Nanobody Variants Against a Streptomyces Phosphatase-Domain Protein

The target is the phosphotyrosine protein phosphatase I domain-containing protein from Streptomyces; the sequence shown may be only one domain of it. The binder is a nanobody, and each chain is numbered sequentially from its first residue.

Target sequence: MTAFEVLFVCTGNRHRSPVAERLLAAALPEPDFHVRSAGTEARPAPLDAVTRAIIAELGAEAGDFTARRLRAGHVERADLVLGLERCHRDAAVRLPWCPRRCRR

Starting binder sequence: QVQLVETGGGLVQAGGSLRLSCAASGNNFIILGMGWYRQAPGKQRELVAAIYDDGDIYYADSVQGRFTISRDNAKNAVYLQMNSLTPEDTAVYFCNAEAGGIRLPSDFDDYWGQGTQVTVSS

A model of the two together, with the target as the first chain:
Amino acid sequence: MTAFEVLFVCTGNRHRSPVAERLLAAALPEPDFHVRSAGTEARPAPLDAVTRAIIAELGAEAGDFTARRLRAGHVERADLVLGLERCHRDAAVRLPWCPRRCRR
Amino acid sequence: QVQLVETGGGLVQAGGSLRLSCAASGNNFIILGMGWYRQAPGKQRELVAAIYDDGDIYYADSVQGRFTISRDNAKNAVYLQMNSLTPEDTAVYFCNAEAGGIRLPSDFDDYWGQGTQVTVSS
């Protein structure tokens, strides 16, 4: 049996996608699910203190994390790819709340 | 599963050089990238250098120009030539591979070696 692979994508892989990765990984049973994240313009860097604090406040572990640039191999091996950045900006600016736009 | 074996650590005087080696082994796996992280006591583990399957190479600012990463595709091995070492380079160095099975893409993950100590004395 193979795990279901979820890949979160944002631009920098510094804030939203690492938070999403750690939270979903904490909520889903391993070995059935494997959660990763990457950024379209990411450069390797550790999480900043604010992002680490947010992950901890939400009940997950930040751990050792290094931002990674999105590569074709990540997409090819994922079962589900979720983009985060357009959804958050669109929802905050244009609508009271519109989560269904993120699913595109 | 992928296993990583590091060699080449040790004690060296400031200004000296070391070469770290790491070989990946296992059954029917593909590697997207390999690299070296380091962790000094009380600090976060940091990426030092990496080489990826698309030819991209990364160096941390603190090692640029002093360290050189290279890869031997036939051996699935990566090397880190570390020159002009300073006591600030003292850390445990970990080999990392982003890899997975050819027939089992869902086991794609980061794999880590056990670490090798590098100590630079003044």

The structures and binding effects described here were all computed with a structural model; they are likely, but no measurement has verified them.

G100Q in the binder, when compared with the starting design, was predicted to produce looser binding. Position 100 lies in CDR3, the third hypervariable loop, and the swap replaced glycine, which has no side chain, with a longer, polar glutamine. Neither version settled into a reliable modelled placement on the target, so there are no contacts to compare and the reason stays open. The starting design remained the best design so far.

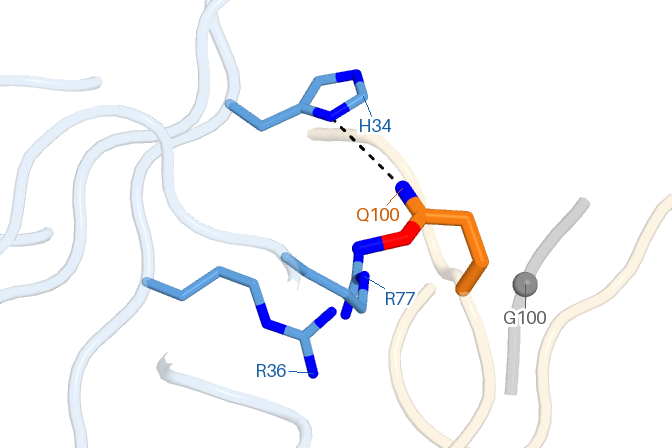
Close-up of G100Q, with the old binder laid onto the new pose: the old side chain is gray, the new one orange, and the target's His34, Arg36 and Arg77 blue. In every panel, a dashed line is a polar contact in that particular model; the discussion ignores those that don't recur across predictions.

For binding to the target, D110W was predicted to be beneficial. Asp110 also sits in CDR3, and the model had given it no dependable contacts. Trp110 was placed against the target's Thr66 and Arg68. A likely reason is that a broad aromatic ring offers more surface for packing than a small acid does. The swap was carried forward, so the design with Trp110 became the best design so far.

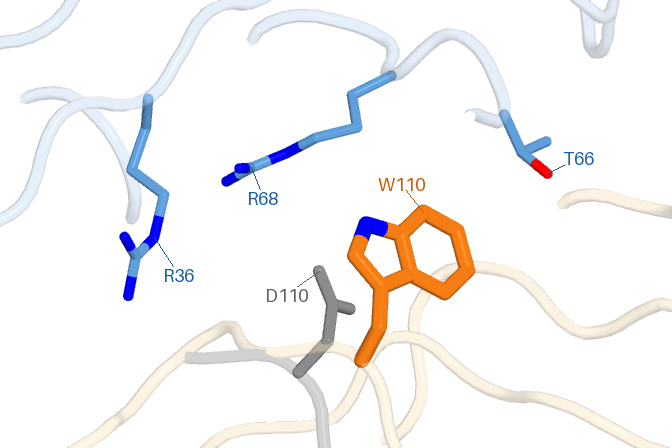
Close-up of D110W with the target's Arg36, Thr66 and Arg68.

The Y58F variant was built from the best design so far. Toward the target, it was predicted to be much the weaker binder. Tyr58, in CDR2, had packed against the target's Pro44, Ala45 and Pro46; with Phe58, the model no longer found a trustworthy way to dock the two proteins. Phenylalanine keeps the ring and loses only the hydroxyl, and the contacts do not show why so small a change should cost so much. The swap was dropped.

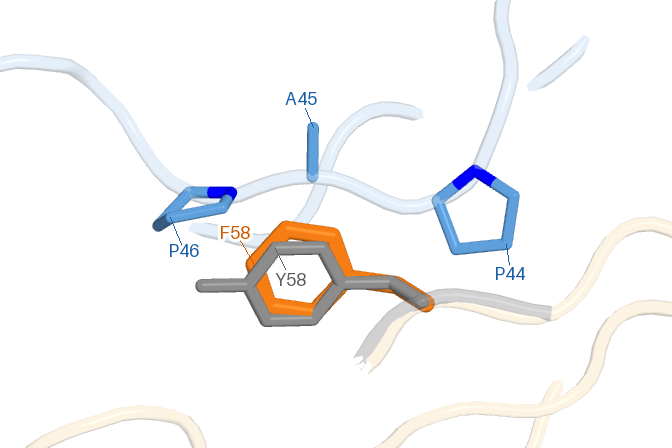
Close-up of Y58F, with the variant laid onto the earlier design's pose, beside the target's Pro44, Ala45 and Pro46.

D109N, applied to this binder, was predicted to yield a much looser binder of the target. Asp109, in CDR3, had made only slight contact with the target's Arg36, and with Asn109 the modelled placement became unreliable. Asparagine is close to aspartate in size but carries no charge. Losing a negative charge near a positive arginine may be the reason, though the earlier contact was too faint to settle it. Asp109 was kept.

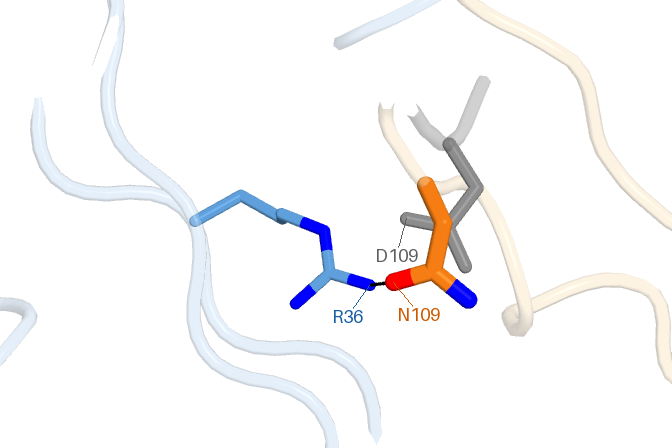
Close-up of D109N with the target's Arg36.

W110F likely made the binder, relative to the best design so far, a much looser binder. Trp110 had lain against the target's Thr66 and Arg68, whereas Phe110 had no contacts that could be relied on. Phenylalanine is still aromatic but smaller, which suggests that this spot in CDR3 favors the larger surface of tryptophan. Trp110 was kept.

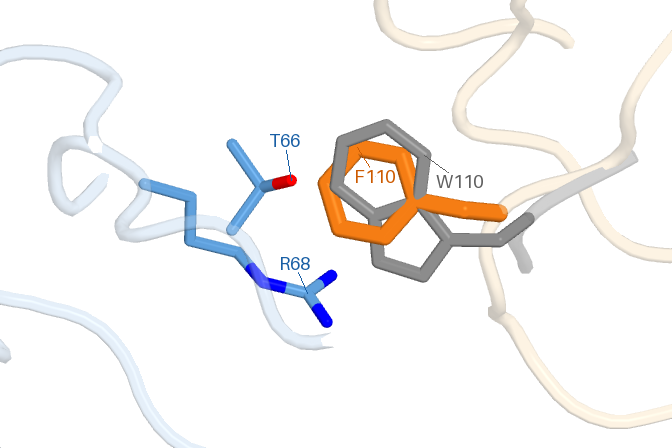
Close-up of W110F with the target's Thr66 and Arg68.

Probably, D107Q together with W110L left the binder binding the target much less tightly. Both positions are in CDR3. Asp107 had lightly touched the target's Arg77, and Trp110 had packed on Thr66 and Arg68; neither Gln107 nor Leu110 was placed with any certainty. The pair removed a negative charge near an arginine as well as an aromatic ring, and either loss could matter. This variant cannot divide the blame, although W110F alone had also been predicted to be harmful. Both swaps were dropped.

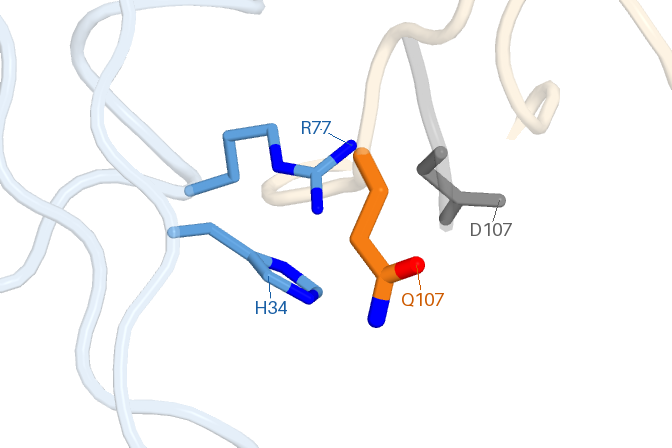
Close-up of D107Q, with the variant laid onto the earlier design's pose, beside the target's His34 and Arg77.

Y52D in the binder, when compared with the best design so far, was predicted to produce tighter binding. Tyr52, in CDR2, had packed on the target's Ala42, Arg43, Pro44, Arg68 and Arg69, and its side chain had hydrogen-bonded to the backbone of Ala67 and Arg69. Asp52 packed only on Pro44. Nearby, the binder's Asp54 gained a salt bridge with Arg71, while Asp56 gave up its salt bridge with Arg69 and its contact with Pro44 and packed on Arg43 instead. Trp110 lost its contact with Arg68. Since position 52 itself lost contacts, the gain may come from adding negative charge opposite an arginine-rich surface. The swap was carried forward.

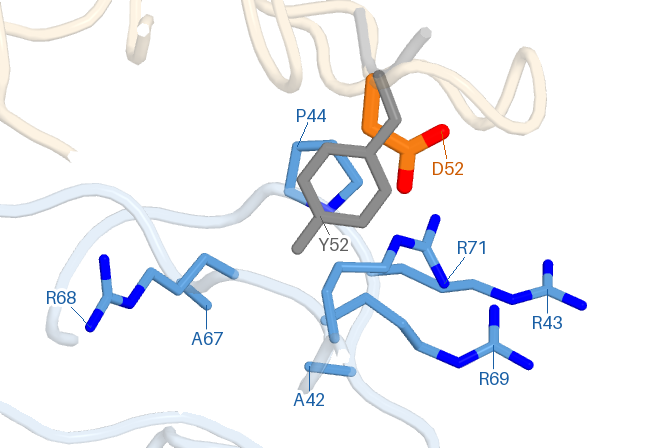
Close-up of Y52D with the target's Ala42, Arg43, Pro44, Ala67, Arg68, Arg69 and Arg71.

For binding to the target, D56E was predicted to be inconsequential. Asp56, in CDR2, had packed on the target's Arg43. Glu56 packed on both Arg43 and Pro44 and formed a salt bridge with Arg43. Glutamate has the same charge as aspartate and is only slightly longer, which may be why so little changed despite the added contacts. The swap was not carried forward, and Asp56 stayed.

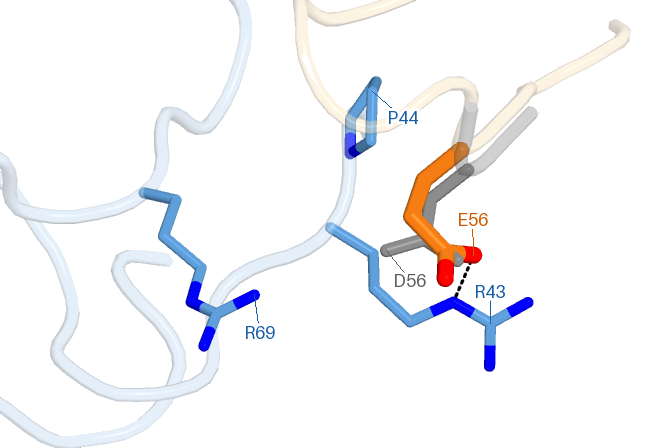
Close-up of D56E with the target's Arg43, Pro44 and Arg69.

The D52P variant was built from the best design so far. Toward the target, it was predicted to be the weaker binder. Asp52 and Pro52 both packed on the target's Pro44, so that contact does not explain the difference. The more likely reason is the lost negative charge, in keeping with the predicted gain when Asp52 was introduced. Asp52 was kept.

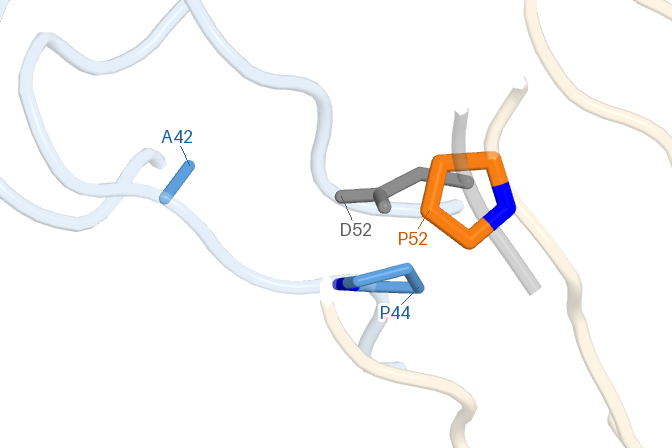
Close-up of D52P with the target's Ala42 and Pro44.

S106Y together with F108Y, applied to this binder, was predicted to yield a tighter binder of the target. Both positions are in CDR3. Ser106 had only grazed the target's Gly73 and Arg77, while Tyr106 packed on Gly73 and Glu76 and hydrogen-bonded to Glu76. At position 108, phenylalanine and tyrosine alike packed on Gly73 and His74. The new contacts fit a larger side chain with a polar hydroxyl at 106, but the swaps came together, so neither can be given the credit. Both were carried forward.

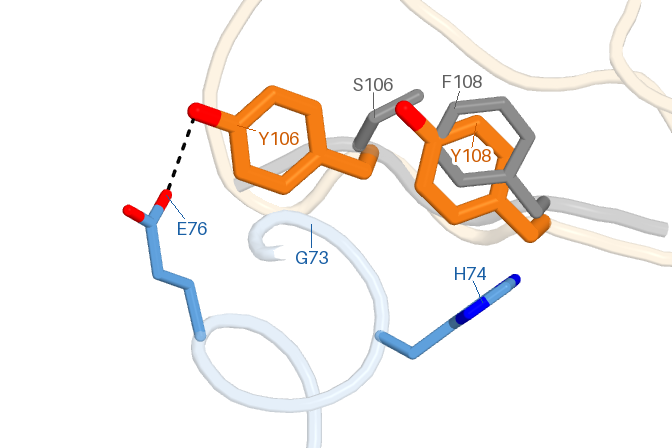
Close-up of S106Y and F108Y with the target's Gly73, His74 and Glu76.

Y58F likely made the binder, relative to the best design so far, neither tighter nor looser. The same swap in CDR2 had been predicted to cause a large loss in an earlier design. Here Tyr58 and Phe58 both packed on the target's Pro44, Ala45 and Pro46. This suggests that in the newer design the aromatic ring matters more than the hydroxyl, though it leaves the earlier loss unexplained. Tyr58 stayed in place.

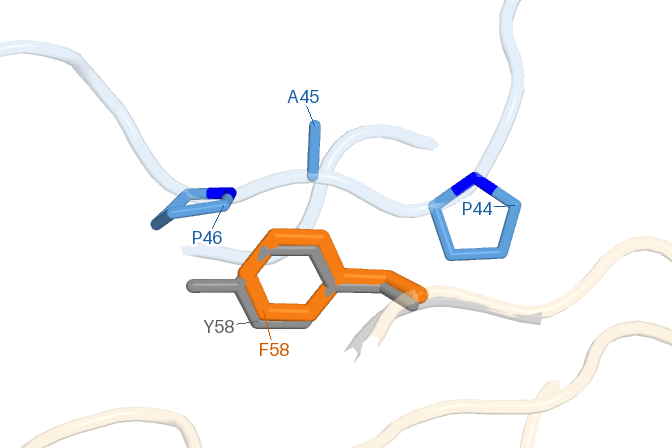
Close-up of Y58F, made in the newer design, with the target's Pro44, Ala45 and Pro46.

Probably, G100Q left the binder binding the target more tightly. This swap in CDR3 had been predicted to weaken the starting design, so its effect appears to depend on the residues around it. Gly100 had no lasting contact with the target, whereas the side chain of Gln100 hydrogen-bonded to the backbone of Gly73 and packed on that residue. Elsewhere in the loop, Pro105 came to pack on Thr2, and Tyr108 packed on and hydrogen-bonded to Glu5. In exchange, Leu104 lost its contact with Glu76, and Tyr106 lost its packing on Gly73 and its hydrogen bond to Glu76. A longer, polar side chain able to hydrogen-bond may account for the gain. The swap was carried forward.

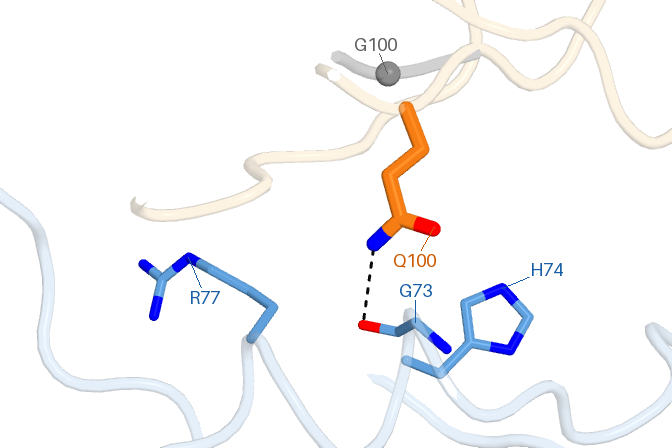
Close-up of G100Q, made in the newer design, with the target's Gly73, His74 and Arg77.

P105W in the binder, when compared with the best design so far, was predicted to produce much looser binding. Pro105, in CDR3, had packed on the target's Thr2, but Trp105 found no lasting contact. Around it, Gln100 lost its hydrogen bond to the backbone of Gly73, the backbone of Tyr108 lost its hydrogen bond to Arg36, and Trp110 no longer packed on Thr66. Tyr108 did gain a hydrogen bond to Arg68. Tryptophan's bulk probably fits poorly here. Pro105 was kept.

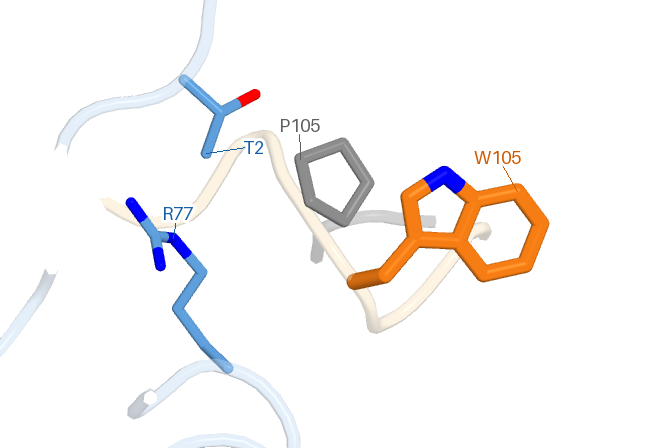
Close-up of P105W with the target's Thr2 and Arg77.

For binding to the target, D54W was predicted to be very harmful. Asp54, in CDR2, had formed salt bridges with the target's Arg69 and Arg71. Trp54 still packed on both arginines, but it has no charge with which to pair. Leu32 gained a contact with Arg71, while Pro105 lost Thr2 and Tyr108 lost its packing on Arg68. An aromatic surface seems a poor replacement for an acid here. Asp54 was kept.

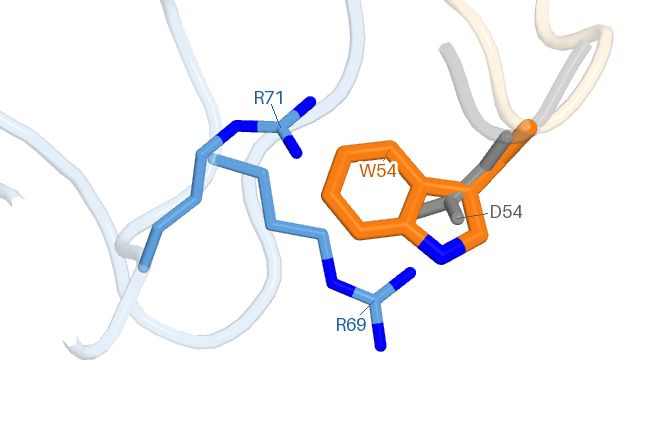
Close-up of D54W with the target's Arg69 and Arg71.

The Y108N variant was built from the best design so far. Toward the target, it was predicted to be the weaker binder. Tyr108, in CDR3, had packed on the target's Glu5, Arg36, Arg68, His74 and Arg77, with hydrogen bonds to Glu5 and, from its backbone, to Arg36. Asn108 kept only faint contacts with Arg36, Arg68, Gly73 and His74. Gln100, Pro105 and Trp110 also lost their contacts with Gly73's backbone, Thr2 and Thr66, respectively. Asparagine is probably too small to fill tyrosine's place. Tyr108 was kept.

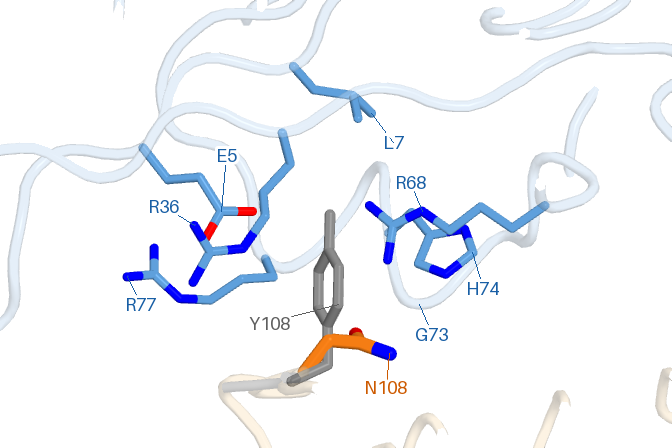
Close-up of Y108N with the target's Glu5, Leu7, Arg36, Arg68, Gly73, His74 and Arg77.

L32I together with D53Y, applied to this binder, was predicted to yield a much looser binder of the target. Leu32, in CDR1, had brushed the target's His74, and Ile32 packed on Arg71 instead. Asp53, in CDR2, had formed a salt bridge with Arg71, where Tyr53 could only pack. Asp54 lost its salt bridge with Arg71, Pro105 its contact with Thr2, and Tyr108 its backbone hydrogen bond to Arg36. Losing the acid at 53 is a plausible cause, but the variant does not separate it from L32I. Both swaps were dropped.

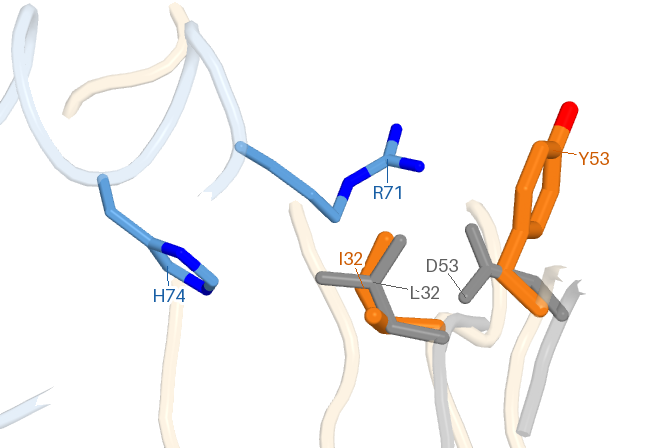
Close-up of L32I and D53Y with the target's Arg71 and His74.

D54N likely made the binder, relative to the best design so far, a looser binder. Asp54's salt bridges with the target's Arg69 and Arg71 gave way to faint touches from Asn54, and Pro105 lost its contact with Thr2. Because asparagine nearly matches aspartate in size, the missing charge is the likely reason. Asp54 was kept.

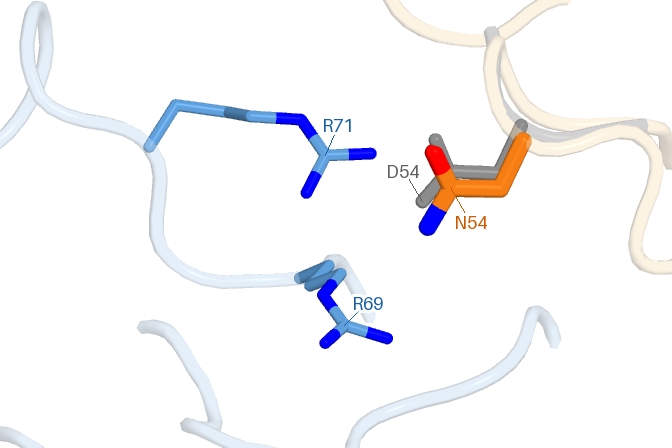
Close-up of D54N with the target's Arg69 and Arg71.

Probably, D56E together with Y58Q left the binder binding the target much less tightly. In CDR2, Asp56 had packed on and formed a salt bridge with the target's Arg43, and Tyr58 had packed on Pro44, Ala45 and Pro46. Neither new residue could be placed dependably. D56E alone had made little predicted difference in an earlier design, which points suspicion at replacing an aromatic ring with a polar amide at 58, but the pair does not prove it. Both swaps were dropped.

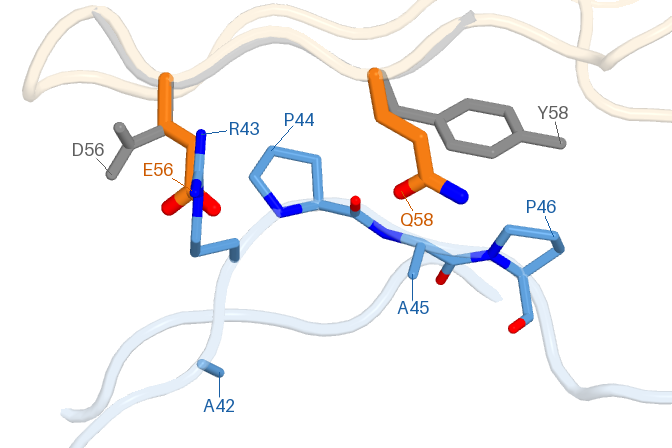
Close-up of D56E and Y58Q, with the variant laid onto the earlier design's pose, beside the target's Ala42, Arg43, Pro44, Ala45 and Pro46.

The best design overall was therefore the one completed by G100Q, which also carries D110W, Y52D, S106Y and F108Y. It was predicted to bind far more tightly than the starting design, and its modelled placement on the target is clear.

Final binder sequence: QVQLVETGGGLVQAGGSLRLSCAASGNNFIILGMGWYRQAPGKQRELVAAIDDDGDIYYADSVQGRFTISRDNAKNAVYLQMNSLTPEDTAVYFCNAEAQGIRLPYDYDWYWGQGTQVTVSS

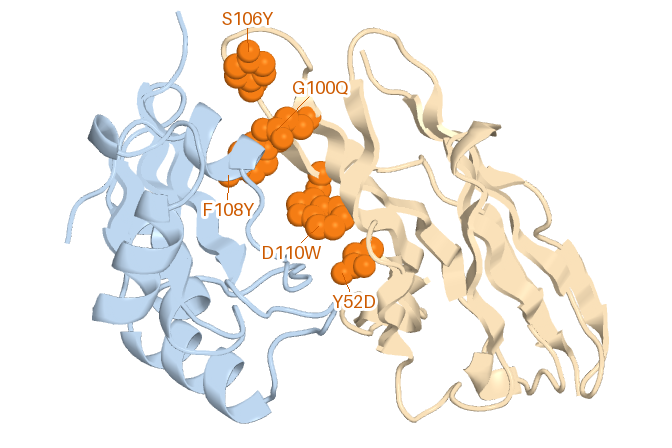
The whole final complex, with the target pale blue, the binder pale orange, and the side chains that differ from the start shown as orange spheres.

Taken together, the predictions favor a binder that brings acids to this target's arginines. In CDR2, Asp53 and Asp54 pair with Arg71, Asp54 also with Arg69, and Asp56 with Arg43. Position 54 gives the clearest lesson, since both uncharged replacements were predicted to weaken binding. Position 56 appears to tolerate glutamate, at least in an earlier design. Asp52 makes no salt bridge, yet an acid was favored there over tyrosine and proline. In CDR3, Glu98, Asp107 and Asp109 pair with Arg68, Arg77 and Arg36; of these, only position 109 was tested alone, and losing its charge was predicted to be costly.

Aromatic side chains suit the places between these charges. Position 110 favors tryptophan against Thr66, and 108 favors tyrosine over asparagine. Position 58 wants an aromatic ring against Pro44, Ala45 and Pro46, with phenylalanine matching tyrosine only in the later design. Gln100 helps by reaching the backbone of Gly73, but only in the later design, and Pro105 is better left as a compact residue beside Thr2. In the framework, Tyr37, Arg45, Leu47 and Trp112 meet the patch formed by Pro46, Asp64, Phe65 and Thr66; they were never varied, so their importance is untested.

What the predictions advise against is removing acids that face arginines, shrinking the aromatic residues at 108 and 110, and forcing bulk into position 105. The benefit of Tyr106 and the harm of changing Asp53 or Asp107 remain less certain, because those swaps were tried only in pairs.